User: How does a binder grip a site made mostly of loops, where acidic side chains and backbone groups that need polar partners lie beside greasy rings and branches? The target is a putative isochorismatase family protein, and the binder is a helical minibinder of 93 residues.

Target: MTKKALILIDYTYDFVAEDGKLTAGKLAQVISERIAQVTQEAFEQGDYIFFAIDSHDEADSFHPESRLFPPHNIKGTSGRQLYGPLADFYAEHQDDARVFWMDKRHYSAFSGTDLDIRLRERRVETLVLTGVLSDICVLHTAIDAYNLGYKIEIIASAIASITEEAHAFALNHLEHVLGATILP

Starting binder: RFDELRDALDRLRDPSLPRAERMEAFADARVAVHHLIKSLEGRGEDAEEIVRLKEELAERSGDFFVLGQTAAIVARIIEILEALGREVRRRLQ

Computed backbone of the complex, before any changes:
């Protein structure tokens, strides 16, 4: 039958670690085991795994984020490394034909990437979105997925934002405006 | 690390600083304080006052990011970071 694709969004040192350049803090840190667990389970089920990871050039003043946020996830820096036990999953499985690493420069994992092309080639119809932040990169990716006709599943325990309020807003929007299935 | 904290706080106090630069100043201050607390190495990094200040900093960090960089939010963040710096300095003596 059709395989799903798990899209793992931005779970990096700079976004999650206590001293990360643009850390989301405790709420993102506490899901480190859960996000690795759900990724492993998806992999064992035969699903595709796409790591959609923020990637910026040093001193890129033309990037729209340059006026909003400090430098983060700069190419070649440790800030781009996956946070927590998820890094062990990638180290073990990175050469598997179902595991992909995709650099992205925008909030949405679809914007300016070949994600849609690769998903269509594999006849993927359902995306499982995980990672950070619930109300920014996860939500923006879901909006694009909705407009592109994908079915969306969200594992609520595997996404996080800076605050509970932002997370709750994102879950409500995902479910009631984008029609996503919210799983625990 | 105290010099890094002071320099970051001076930038954070500048009311004309653009949003991204203020975010960077805050990140620099947060990182400096993190490393200062780590340098205590069992000499009080778990003290009630340090724990309380770290918890409040986390909450105000959410406000800073989500609600914006109002004068009140920035002022409170600076106060907390200064208090953390003082607590670390006192315990290193």

Advisor: It has to cover the nonpolar surface while compensating polar groups for the water they lose. All structures and changes in binding discussed here are computed predictions, not measurements.

User: What happens with A to M at position 20, E to I at 24 and V to R at 31?

Advisor: All sit on binder helix 2, where A20 touches the target's R67, L68 and F69, E24 meets target P70, and V31 meets target D19. The candidate ranks far lower, so the start remains the parent sequence. No reliable bound arrangement emerges, and contacts cannot explain the drop.

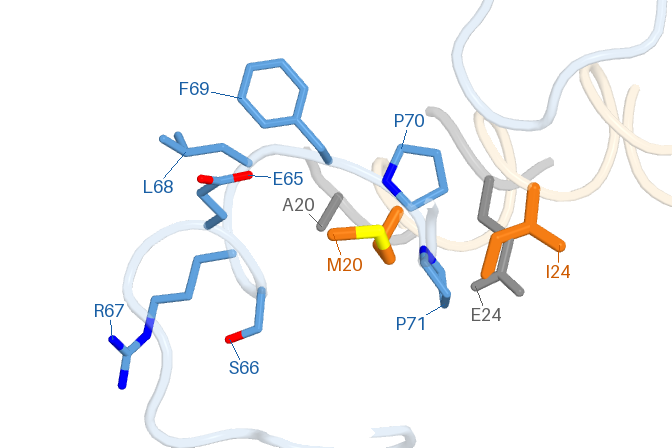
A to M at 20 and E to I at 24 near target R67, L68, F69 and P70, with old side chains gray, new ones orange and target residues blue. The close-ups each come from a single predicted structure, whose polar contacts are dashed; the text follows the consensus of the predictions, so the two can differ.

User: What about V to Y at position 66?

Advisor: V66, on binder helix 3, has no lasting contact with the target. Predicted binding is much stronger with this mutation, and the candidate becomes the parent sequence. Y66 hydrogen-bonds to target D135 and S161 and lies against D135, I162, T163 and A166, though binder F65 loses target L133. Tyrosine probably spans a gap that valine cannot, bringing a ring for packing and a hydroxyl for the polar groups.

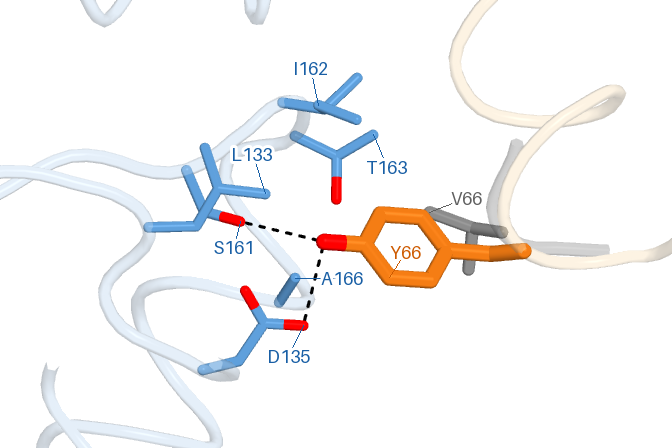
V to Y at 66, with target D135, S161, I162, T163 and A166.

User: And H to K at position 34, F to W at 65 and Y to W at 66?

Advisor: Binder H34 rests on target E18 and D19, binder F65 on target F69, I136 and I162, and Y66 makes the contacts just described. This candidate underperforms badly in silico and has no dependable pose. Adjacent tryptophans may crowd the site, but their effect cannot be separated from the lysine's.

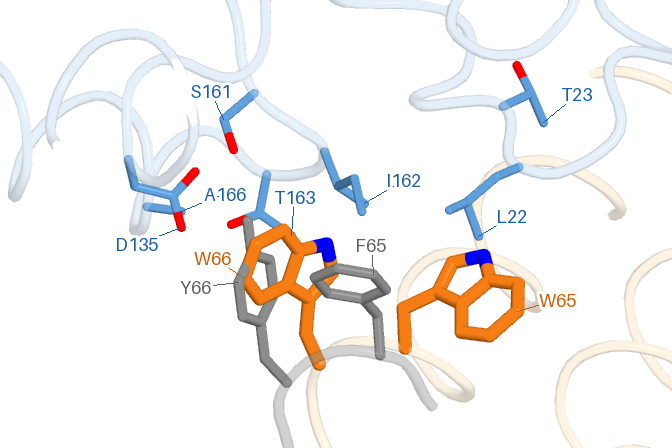
Y to W at 66 and F to W at 65, laid onto the parent sequence's pose near target L22, D135, S161 and I162.

User: How about R to S at position 30, H to N at 34 and F to W at 65?

Advisor: Binder R30 touches target T23, while H34 and F65 cover their acidic and nonpolar patches. The set is expected to reduce affinity sharply. S30 has no stable partner, N34 keeps only target E18, and binder Y66 loses target T163. W65 adds target L22 and L133, so either that packing fails to offset the losses or the bulk is itself a cost.

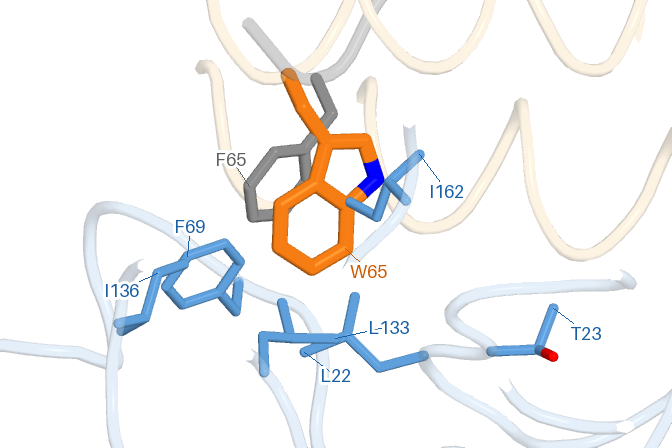
F to W at 65 among target L22, F69, L133, I136 and I162.

User: What do H to Y at position 35 and Y to I at 66 do?

Advisor: Binder H35 only grazes target D19, whereas Y66 bonds to target D135 and S161. The pair ranks far below the parent sequence. Y35 gains packing and a hydrogen bond with target D19, but I66 merely brushes target T163 and A166. Losing tyrosine's reach and hydroxyl at 66 likely outweighs the gain.

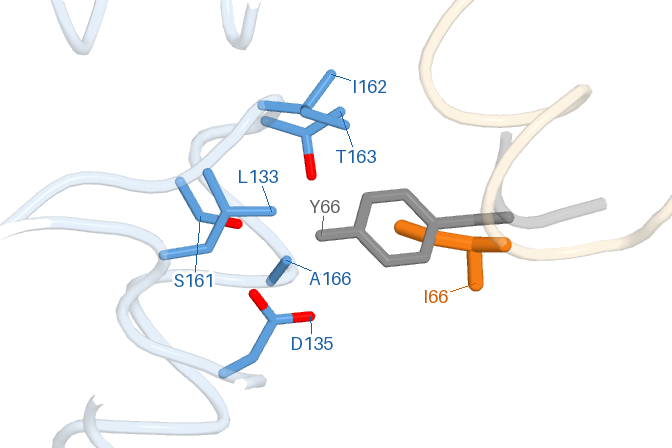
Y to I at 66, with target D135, S161, T163 and A166.

User: And E to R at position 24, R to E at 52 and F to M at 65?

Advisor: Binder E24 touches target P70, R52 on helix 3 has no regular target partner, and F65 sits against target F69, I136 and I162. Predicted binding is weaker. R24 keeps target P70 and E52 stays unengaged, while M65 loses target I136 and Y66 loses target T163. Methionine may fill this patch less well than a ring, though the charge reversals could also matter.

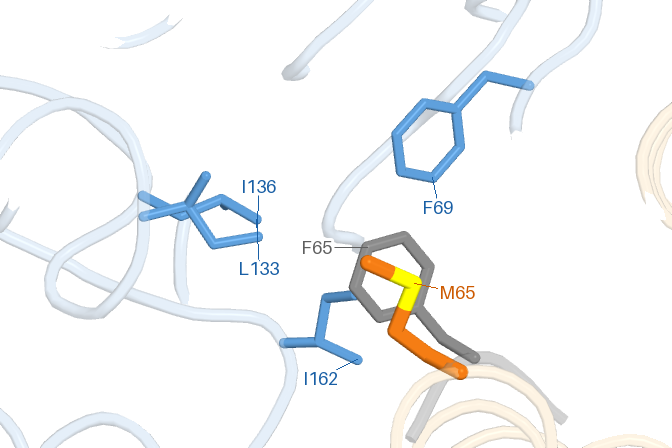
F to M at 65 beside target F69, L133, I136 and I162.

User: What about A to S at position 27 with V to I at 31?

Advisor: On binder helix 2, A27 hardly reaches target K21, and V31 leans on target D19. The pair is predicted to improve binding and is carried forward. S27 hydrogen-bonds to the backbone of target K21, and I31 touches target D19 and K21. Binder R30 gains a hydrogen bond to the target's E18 backbone and H35 one to target D19, while binder R19 loses its bond to the target's L68 backbone. A small hydroxyl and a longer branch may together seat the helix better along this loop.

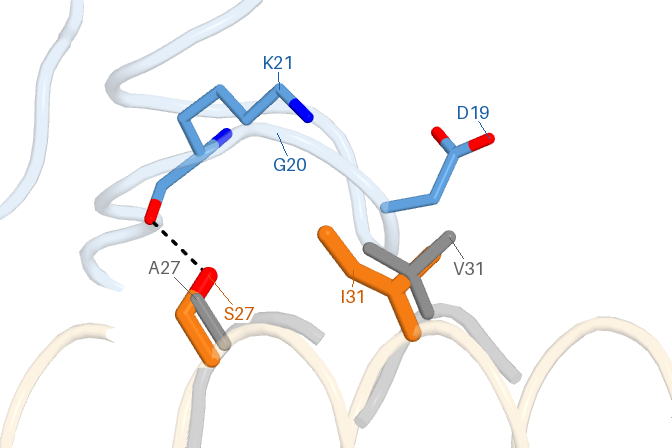
V to I at 31 and A to S at 27, with target D19, G20 and K21.

User: How do M to F at position 23, I to A at 78 and R to E at 89 fare?

Advisor: Binder M23 skims target L22, L68 and P70, while I78 and R89, on helix 4, have no persistent target contact. The candidate outperforms the parent sequence in silico and replaces it, with all three mutations kept. F23 settles against target L22, F69 and P70, and A78 and E89 remain unengaged. A rigid ring on this nonpolar surface is the likeliest explanation, although this candidate does not isolate it.

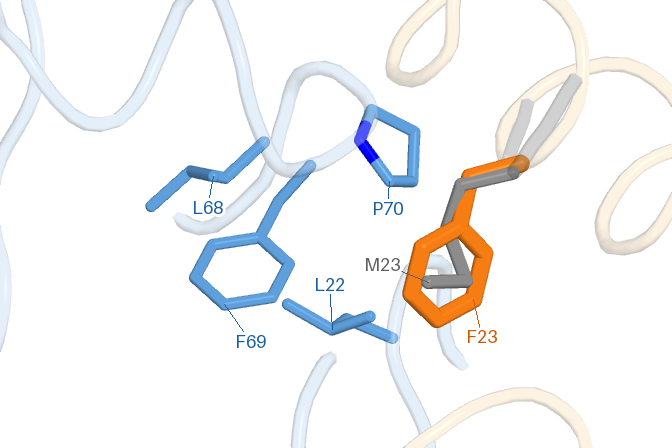
M to F at 23, with target L22, L68, F69 and P70.

User: And A to E at position 20 with Y to F at 66?

Advisor: Binder A20 lies against target R67 and L68, and Y66 still bonds to target D135 and S161. Predicted binding is far weaker. The binder shifts: E20 finds no steady partner, and F66 moves onto target L22, A24, F69, L133, I136 and I162. Despite some new contacts elsewhere, binder S27 loses its hydrogen bond, and binder F23 and E24 lose packing. The tyrosine hydroxyl may hold the binder in register, but the added charge could also displace it.

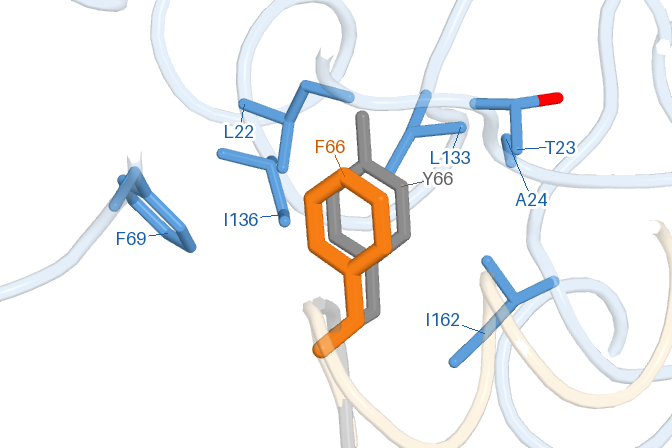
Y to F at 66, with the old binder laid onto the new pose near target L22, F69, L133, I136 and I162.

User: What follows from H to V at position 34 and Y to L at 66?

Advisor: Binder H34 covers target E18 and D19, and Y66 reaches target D135, S161 and their neighbours. This candidate ranks lower. V34 retains only target E18, and L66 only target T163. Binder F65 picks up target L133, but R30 lets go of target T23. Both replacements are smaller and lack side-chain hydrogen bonding, which probably suits these polar spots poorly.

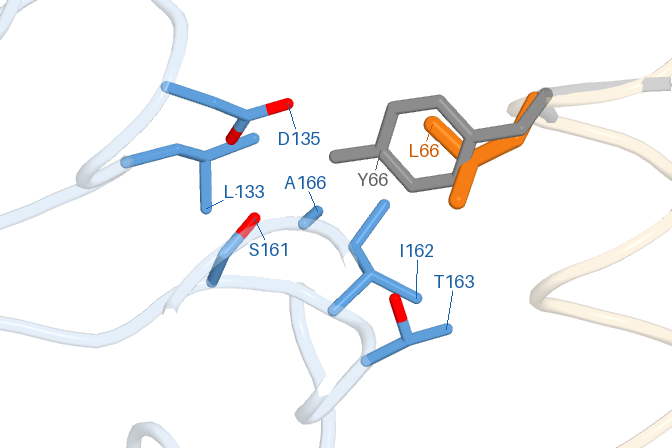
Y to L at 66 near target D135, S161, I162 and T163.

User: What about A to L at position 20 alone?

Advisor: The alanine's methyl group rests on target R67 and L68. The mutation is predicted to impair binding. L20 touches target F69 and P70 instead, while binder R19 loses target L68 and I31 loses target K21. The larger side chain seems to disturb how helix 2 sits.

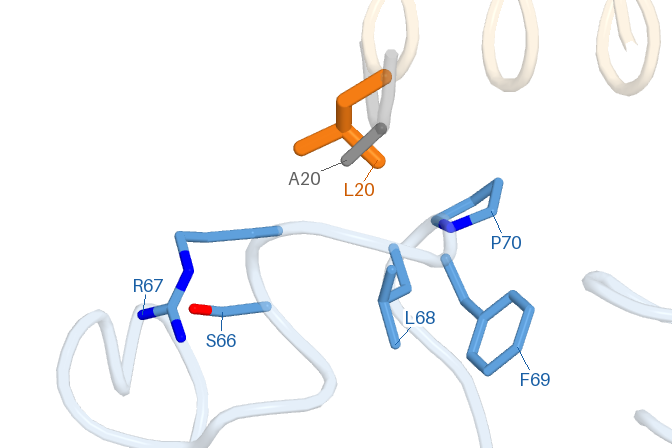
A to L at 20, with target R67, L68, F69 and P70.

User: And F to I at position 23?

Advisor: Binder F23 bridges target L22, F69 and P70. Isoleucine underperforms it in silico. I23 reaches only target P70, although binder R19 regains its backbone bond to target L68 and binder A20 meets target F69. A compact branch apparently cannot span what the ring does.

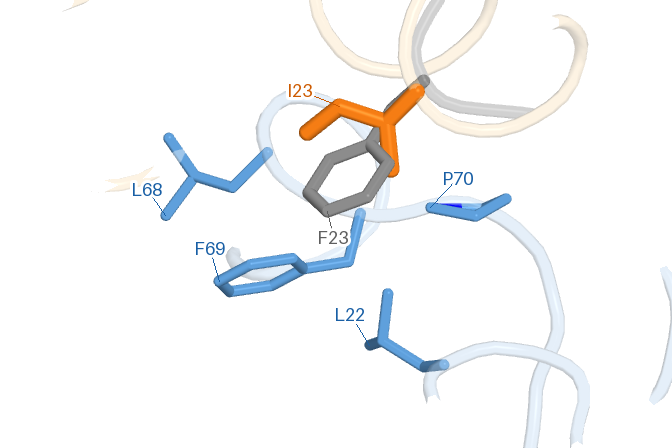
F to I at 23 beside target L22, F69 and P70.

User: How about A to T at position 20 with F to G at 23?

Advisor: Binder A20 meets target R67 and L68, and F23 covers target L22, F69 and P70. The pair is expected to reduce affinity. T20 adds target F69 and binder R19 again bonds to the target's L68 backbone, but G23 scarcely contacts target P70. Removing the ring is a plausible cost, and glycine may also loosen the helix.

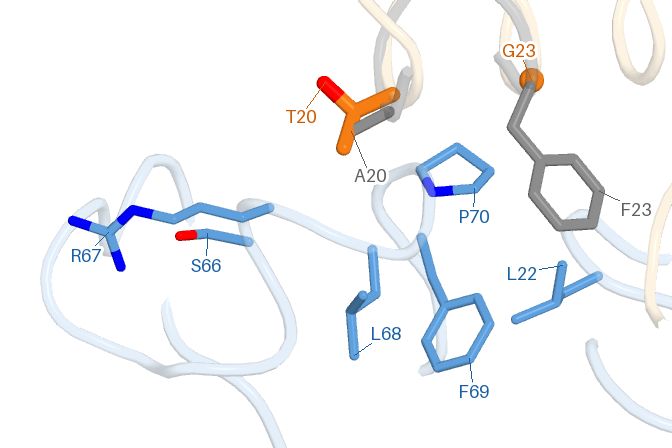
A to T at 20 and F to G at 23, with target L22, R67, L68, F69 and P70.

User: What happens with A to H at position 20, I to Y at 31 and H to K at 34?

Advisor: Binder A20 touches target R67 and L68, I31 touches target D19 and K21, and H34 touches target E18 and D19. The candidate ranks much lower. H20 adds target S66 and F69, and K34 forms a salt bridge with target D19 but leaves E18. Y31 loses target K21, binder R30 loses target T23, and H35 no longer bonds to target D19. Added bulk may upset the fit along the loop, though no single mutation can be blamed.

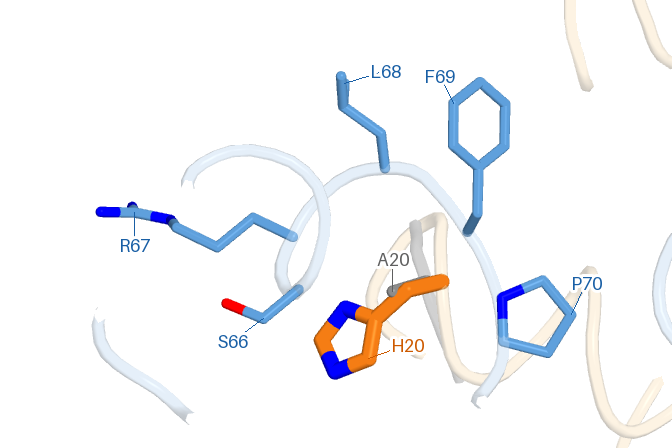
A to H at 20 near target S66, R67, L68 and F69.

User: And R to M at position 19?

Advisor: Binder R19, on helix 2, lies against target L68. Predicted binding is essentially unchanged, and the parent sequence stays. M19 makes the same contact, suggesting that arginine's nonpolar stem matters more here than its charge.

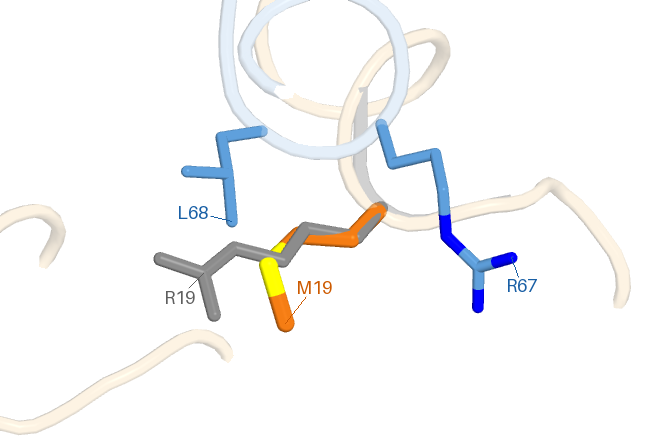
R to M at 19, with target R67 and L68.

User: Which sequence ranks highest overall, and what does this target want?

Advisor: The best carries F23, S27, I31, Y66, A78 and E89, ranks far higher than the start and has a confidently predicted interface: RFDELRDALDRLRDPSLPRAERFEAFSDARIAVHHLIKSLEGRGEDAEEIVRLKEELAERSGDFFYLGQTAAIVARIAEILEALGREVERRLQ

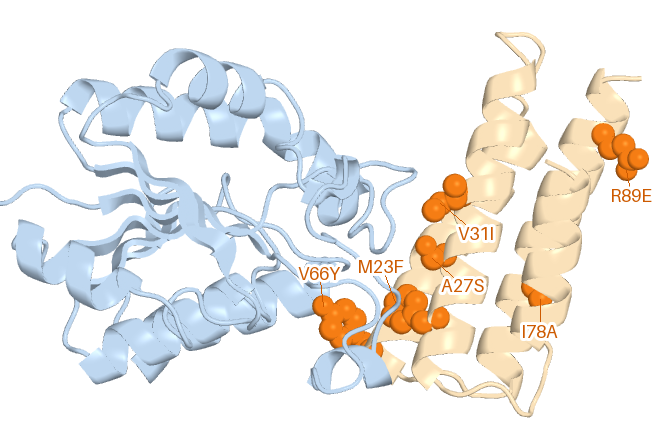
The whole final complex, with the target pale blue, the binder pale orange and side chains that differ from the start as orange spheres.

The predictions most clearly favor tyrosine at binder position 66, packing its ring while hydrogen-bonding to target D135 and S161. They also favor phenylalanine at 23 against target L22, F69 and P70, and a small alanine at 20. With less certainty, because these positions change only alongside others, they favor binder F65 on the nonpolar patch, and a small polar S27 and branched I31 beside R30, H34 and H35, along the target's E18 to T23 loop. Binder position 19 accepts either arginine or methionine.

They disfavor bulk at binder position 20, loss of the ring at 23, and every tested alternative to tyrosine at 66. Extra packing or a new salt bridge does not rescue the candidates that give up these fits.